Side-chain swaps in a nanobody against a bacterial dioxygenase

The target was an Fe2OG dioxygenase domain-containing protein from a Flavobacteriales bacterium. Its site was a surface of loops and strands that mixed hydrophobic and charged residues.

Target sequence: MINPIFEKIAEQILSQSIAIKDDVLDSCVLDALAQEALTEYSQGEFKDAKIGKGIAMQRISEVRGDKVFWLNKVDASARLKTYWNWVEGLQDYLSEYFRIYLERTELHFAVYPIGAFYSPHVDQFRDQGNRVFSLILYLNKDWKPADGGQLRVYNDDGTFYDIQPIHGRVVCFRSDQILHKVLEANKPRISLTGWMRRDAFTL

Starting nanobody: EVKLVESGGGLVQPGGSLRLSCAASGSDISYFILGWYRQTPGKQRDLVADIDPGGDADYGDSVKGRFTISRDNTKNTVYLQMNSLKPEDTAVYYCYGISTSRKEYWGQGTQVTVSS

Structure prediction before any mutation:
Amino acid sequence: MINPIFEKIAEQILSQSIAIKDDVLDSCVLDALAQEALTEYSQGEFKDAKIGKGIAMQRISEVRGDKVFWLNKVDASARLKTYWNWVEGLQDYLSEYFRIYLERTELHFAVYPIGAFYSPHVDQFRDQGNRVFSLILYLNKDWKPADGGQLRVYNDDGTFYDIQPIHGRVVCFRSDQILHKVLEANKPRISLTGWMRRDAFTL
Amino acid sequence: EVKLVESGGGLVQPGGSLRLSCAASGSDISYFILGWYRQTPGKQRDLVADIDPGGDADYGDSVKGRFTISRDNTKNTVYLQMNSLKPEDTAVYYCYGISTSRKEYWGQGTQVTVSS
Repeated sequence: MINPIFEKIAEQILSQSIAIKDDVLDSCVLDALAQEALTEYSQGEFKDAKIGKGIAMQRISEVRGDKVFWLNKVDASARLKTYWNWVEGLQDYLSEYFRIYLERTELHFAVYPIGAFYSPHVDQFRDQGNRVFSLILYLNKDWKPADGGQLRVYNDDGTFYDIQPIHGRVVCFRSDQILHKVLEANKPRISLTGWMRRDAFTL
Repeated sequence: EVKLVESGGGLVQPGGSLRLSCAASGSDISYFILGWYRQTPGKQRDLVADIDPGGDADYGDSVKGRFTISRDNTKNTVYLQMNSLKPEDTAVYYCYGISTSRKEYWGQGTQVTVSS
């Protein structure tokens, strides 16, 4: 079965290593997911994300200010399962399209508090490559350009561009190829972030 | 081969100022992400500041508002202006860069000491 959205995502990743798609989910699903994230955040269930290890030889150094809440599909709400099933469908499509073994998807909510940033990084260090594709769903209702929080993507020629974290936008990219940062925002910036992985186990 | 060389470190009184420089050789750094980390004995390196090719800068929480990073691509150099220095700013300061090929480069470090 051909999903036109999955095909367009795969084609963009093939040509540019990154895909951006809007209008992937109904607005009521998006609003419910955003509310789930805010509820867990307000209850103190989020934890500081792991600071990257910039001392590994040729690894890019990273500093990250987000807080994360790791998710488990078995316990997920119906709305979260809807998104998780969509992600697993995309995983199967990308696995076949690129002929890459993908075993599982891991997901978490992320919140960047006001003034938090994520320094320039790639998501997967070259020598330890179990994360193959990075995936972000933005959950920022009524987000305006002046609010900040852009995903800045650095091209190989030294130019860059900004992706606004608007509600319902999906970004999917090769985890080892896209140098990027998260700029500071004037409002809490919410996403559902994850990776498609080739290994069965996570530490 | 890209080399980064820091200068401008030294001894300064609390409340004083210093300006660190980091001169690059072996490549044009106009498209690099550049920055400064610092390390005190027994601790990991902490981000002080970074600056991207577009001039967007980020600062560590403890230095925000006191330190300013800048770059001069014509001199192949990045600077750190450190104002209102405190004893807790005492550290070895390292210049770093990320090239367009995603390689990281580090300088040898320069000592800054803020004596009470």

Numbering runs sequentially along each chain, without an antibody scheme. Every structure and outcome here came from computer predictions, and none was measured.

At the start, binder I33 in CDR1 rested on target P120, Y154 and L179. In CDR2, binder D52 formed a salt bridge with target R152, while binder D56 and D58 both paired with target K181. In CDR3, binder R102 paired with target D156. This nanobody served as the current lead until a design bettered it.

With the swap Y31F, the binder was predicted to bind about as before. Both rings lay against target G158, suggesting that the hydroxyl of this CDR1 tyrosine contributed little.

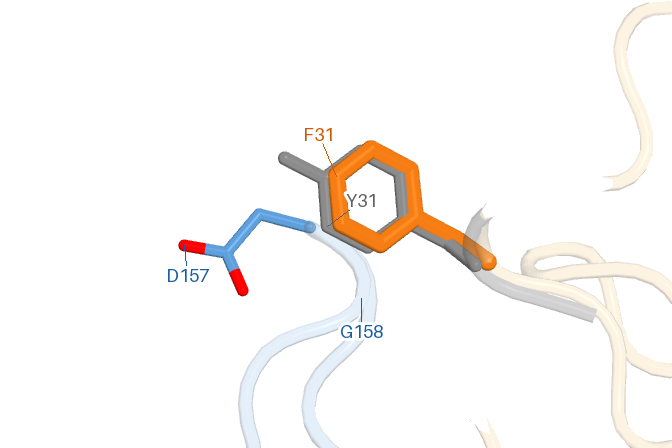
Y31F beside target D157 and G158, with the old side chain gray, the new one orange and target residues blue. Here and below, any dashes link polar atoms that lie close in one sampled model; the text follows the consensus of the predictions, so the two can differ.

The short version for D52N with R102Y was likely far worse binding. Besides their salt bridges, binder D52 and R102 had each hydrogen-bonded to target Y154. Losing both charge pairs was a plausible cause, but the design had no reliable placement from which to read new contacts.

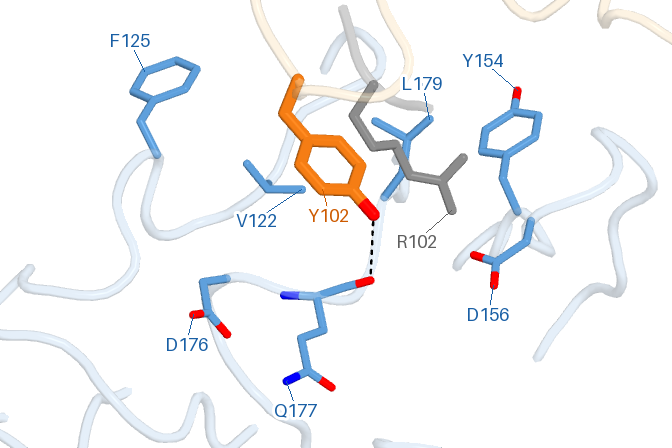
R102Y among target V122, Y154, D156 and L179.

For Y31S with D52Q, the computed verdict was strongly destabilizing for binding. Serine removed the ring beside target G158, and glutamine put a longer, neutral group where an acid had met target R152. The modelled complex was too uncertain to show what either did.

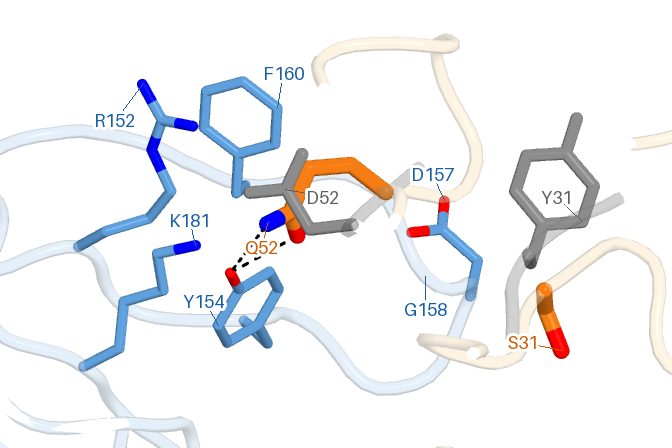
D52Q and Y31S with target R152, Y154 and G158.

Within the binder, D52G with R102K sharply decreased predicted affinity. Lysine kept the positive charge that had faced target D156, but glycine left no side chain for target R152 or Y154. No dependable pose emerged.

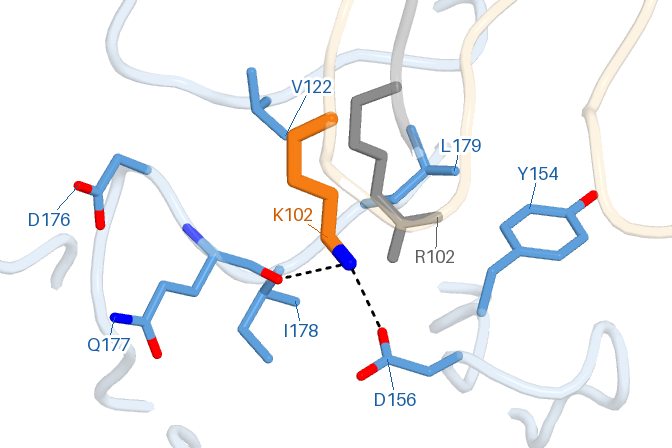
R102K near target Y154, D156 and L179.

Introducing I33F and D56I gave much looser modelled binding. Of isoleucine's three target partners, binder F33 kept only P120, while binder I56 met target F160 instead of K181 and L183. The nanobody shifted, and its D52 lost both salt bridge and hydrogen bond. The rigid ring may have been too bulky, though the swaps were not separated here.

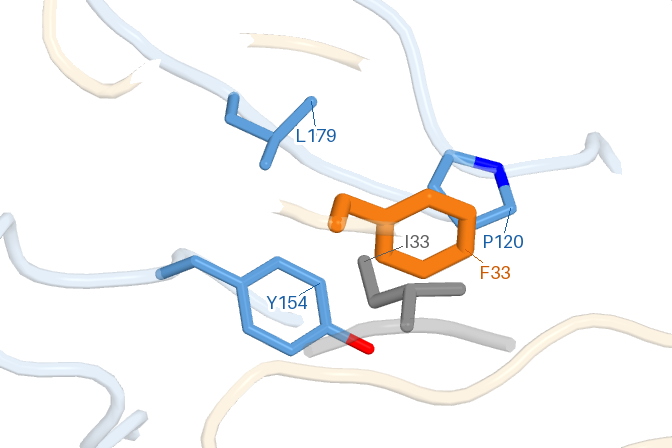
I33F with target P120, Y154 and L179.

The predicted grip of the design with Y31F and R102F was looser than the current lead's. Binder F102 lay against target V122, Q177 and L179, but gave up the salt bridge to D156 and the hydrogen bond to the Y154 backbone. Since Y31F alone had been neutral, those missing polar links probably explained the loss.

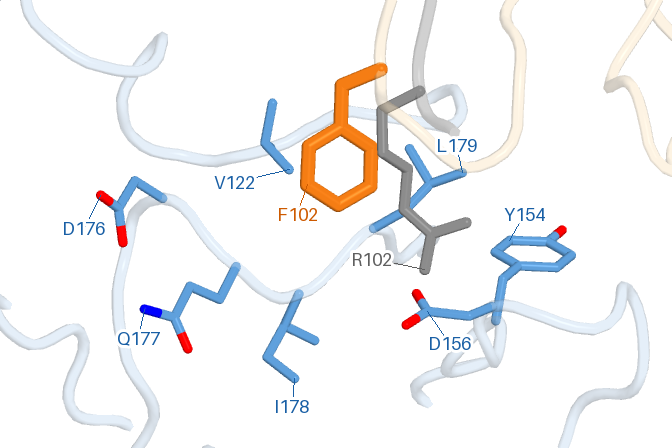
R102F among target V122, D156, Q177 and L179.

Carrying I98Y, the binder was expected to bind less readily. This CDR3 residue left target I60 and reached target I55 and L179 instead. It found new hydrophobic partners, but a large ring with a polar tip perhaps fitted poorly between them.

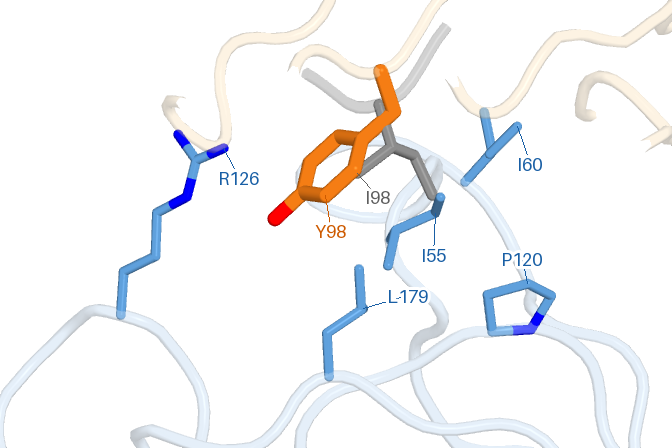
I98Y with target I55, I60 and L179.

In short, Y31W with T100I meant much worse predicted binding. Binder W31 still lay on target G158. In CDR3, binder T100 had only grazed target D156 and G158, whereas isoleucine pressed against D156. A greasy group beside an acid can be costly, but these contacts did not clearly explain so large a drop.

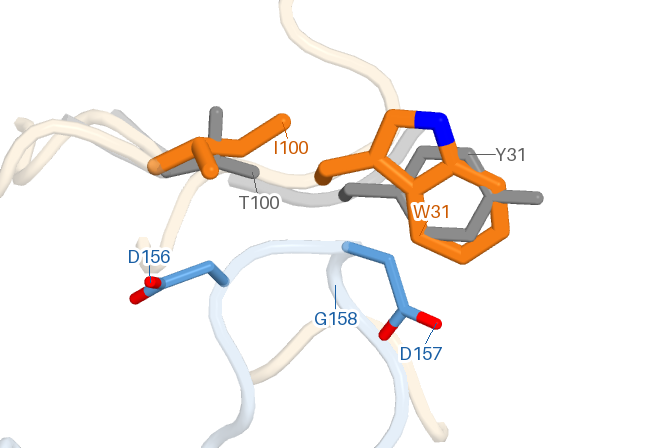
Y31W and T100I beside target D156, D157 and G158.

T100D alone was computed to be strongly destabilizing for binding. The design could not be placed with confidence. The swap put an acid where threonine had sat near target D156, itself next to D157, so charge repulsion was a reasonable inference.

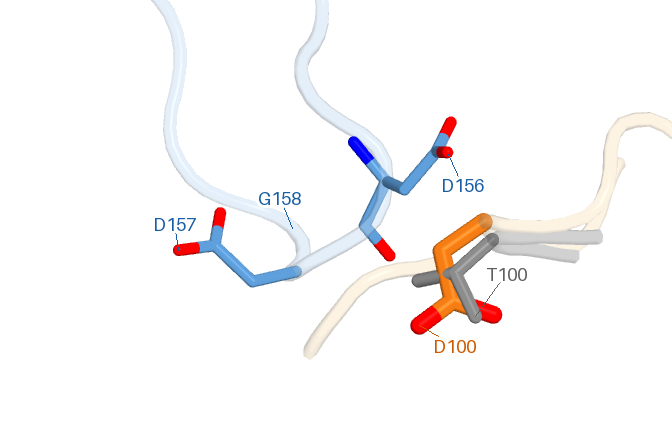
T100D laid onto the earlier design's pose, with target D156, D157 and G158.

The swaps D52S and R102F greatly lowered the binder's expected affinity. They removed the charges that had paired with target R152 and D156, and left no trustworthy pose. R102F had done less harm alongside Y31F, which suggested that binder D52 mattered, although it was never swapped alone.

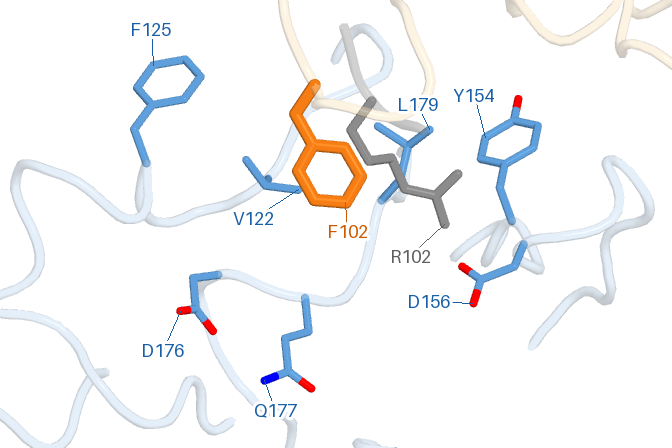
R102F with target V122, F125, D156 and L179.

When Y31R and E104N were introduced, predicted binding held about steady. Binder residue 31 moved from target G158 to D157, and residue 104 in CDR3 left target I60 and S61 for F125. The nanobody shifted so that its D56 replaced D52 as the partner of target R152, perhaps offsetting the losses.

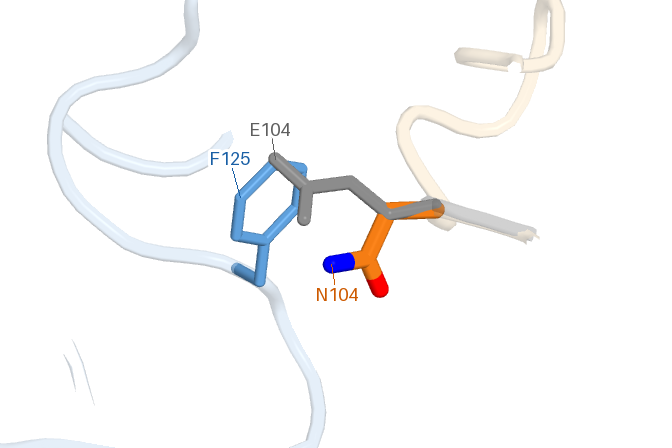
E104N beside target F125, with the old binder laid onto the new pose.

The D56I design's modelled grip was about as tight as before. Isoleucine gave up the salt bridge to target K181 and only brushed R152 and L183, so that bridge appeared dispensable. This also pointed to I33F as the likelier source of harm in their earlier pairing.

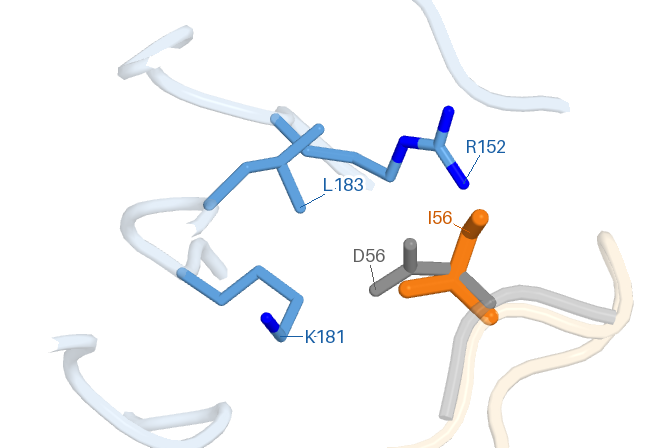
D56I with target R152, K181 and L183.

With I33F and E104L, the binder was predicted to bind far less readily. Binder F33 kept all three target partners this time, while L104 touched target I60 and F125 but lost the hydrogen bond to S61. The pose shifted, pulling binder framework residues Y37 and L47 off target S61 and F117, respectively. Both designs containing F33 had thus moved, consistent with a ring that prevented proper seating.

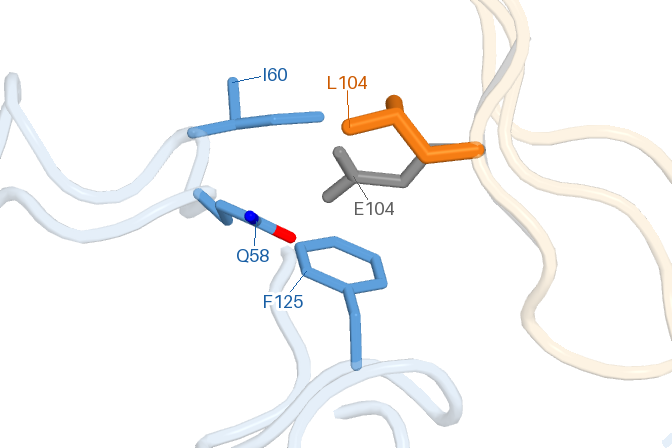
E104L with target Q58, I60 and F125, the old binder laid onto the new pose.

The short version for D56Y was better predicted binding. Tyrosine traded the salt bridge for packing along target K181, kept contact with L183, and hydrogen-bonded to the backbone of E184. A ring can lie along lysine's hydrocarbon stem while its hydroxyl reaches a polar partner, which may be why it helped where isoleucine had not. This design replaced the starting nanobody as the current lead.

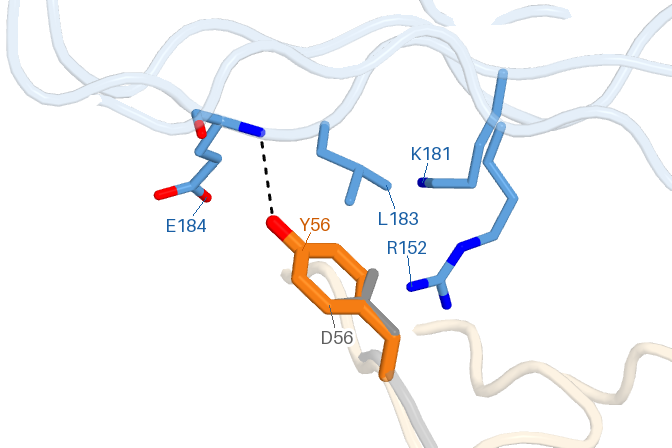
D56Y with target K181, L183 and E184.

For I98L with R102K, the computed verdict was stabilizing for binding. In the current lead, binder I98 had no consistent partner, and R102 touched target V122 and the D176 backbone without its original salt bridge. Leucine now reached target L179. Lysine lay against target V122 and L179, regained the bridge to D156 and hydrogen-bonded to the Q177 backbone. Either swap might have supplied the gain, and both were carried forward.

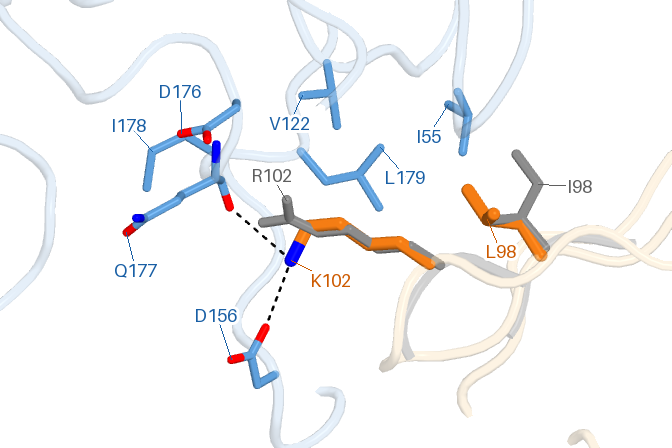
R102K and I98L among target V122, D156, Q177 and L179.

Within this binder, I33M with Y56D decreased predicted affinity. Methionine added target L179 to the P120 and Y154 contacts that isoleucine made in the current lead. Aspartate recovered its salt bridge to target K181 but lost the ring's packing there and the bond to the E184 backbone. Undoing the helpful tyrosine was the likelier cause, and neither swap was kept.

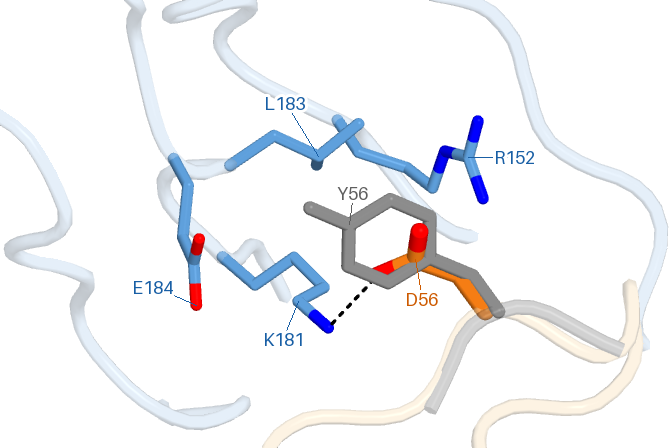
Y56D with target K181, L183 and E184.

Introducing I33M with P53I gave tighter modelled binding. Methionine again spanned target P120, Y154 and L179, its flexible chain perhaps adapting where phenylalanine could not. In CDR2, binder P53 had touched target Y154, whereas isoleucine lay on G158, whose lack of a side chain leaves room for a neighbor. Binder Y31, Y37 and L98 also gained target D157, V63 and P120, respectively. Both swaps were kept, though neither could be credited alone.

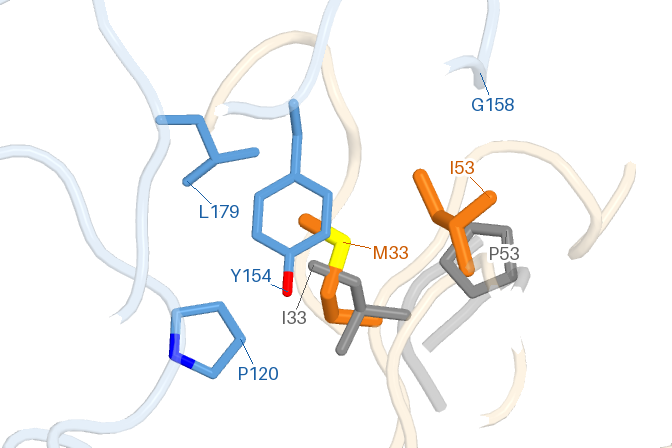
I33M and P53I with target P120, Y154, G158 and L179.

That design was the best overall. It carried I33M, P53I, D56Y, I98L and R102K, had a confidently modelled interface, and was predicted to bind far better than the start.

Final nanobody: EVKLVESGGGLVQPGGSLRLSCAASGSDISYFMLGWYRQTPGKQRDLVADIDIGGYADYGDSVKGRFTISRDNTKNTVYLQMNSLKPEDTAVYYCYGLSTSKKEYWGQGTQVTVSS

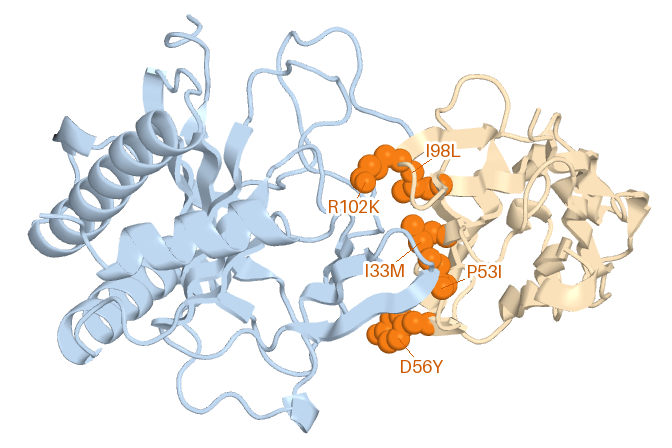
The final complex, with the target pale blue, the binder pale orange and the swapped side chains as orange spheres.

Taken together, the predictions favored non-aromatic hydrophobic side chains over target P120 and L179, supplied by binder M33 and L98, with binder I53 beside target G158. Around them, they favored an acid at binder 52 for target R152 and Y154, a positive charge at 102 for target D156, and tyrosine at 56 against target K181 and L183. Binder position 31 tolerated some variety. The swaps to avoid, several seen only in pairs, were aromatic rings at binder 33, 98 or 102, an acid at 100, and any replacement of D52.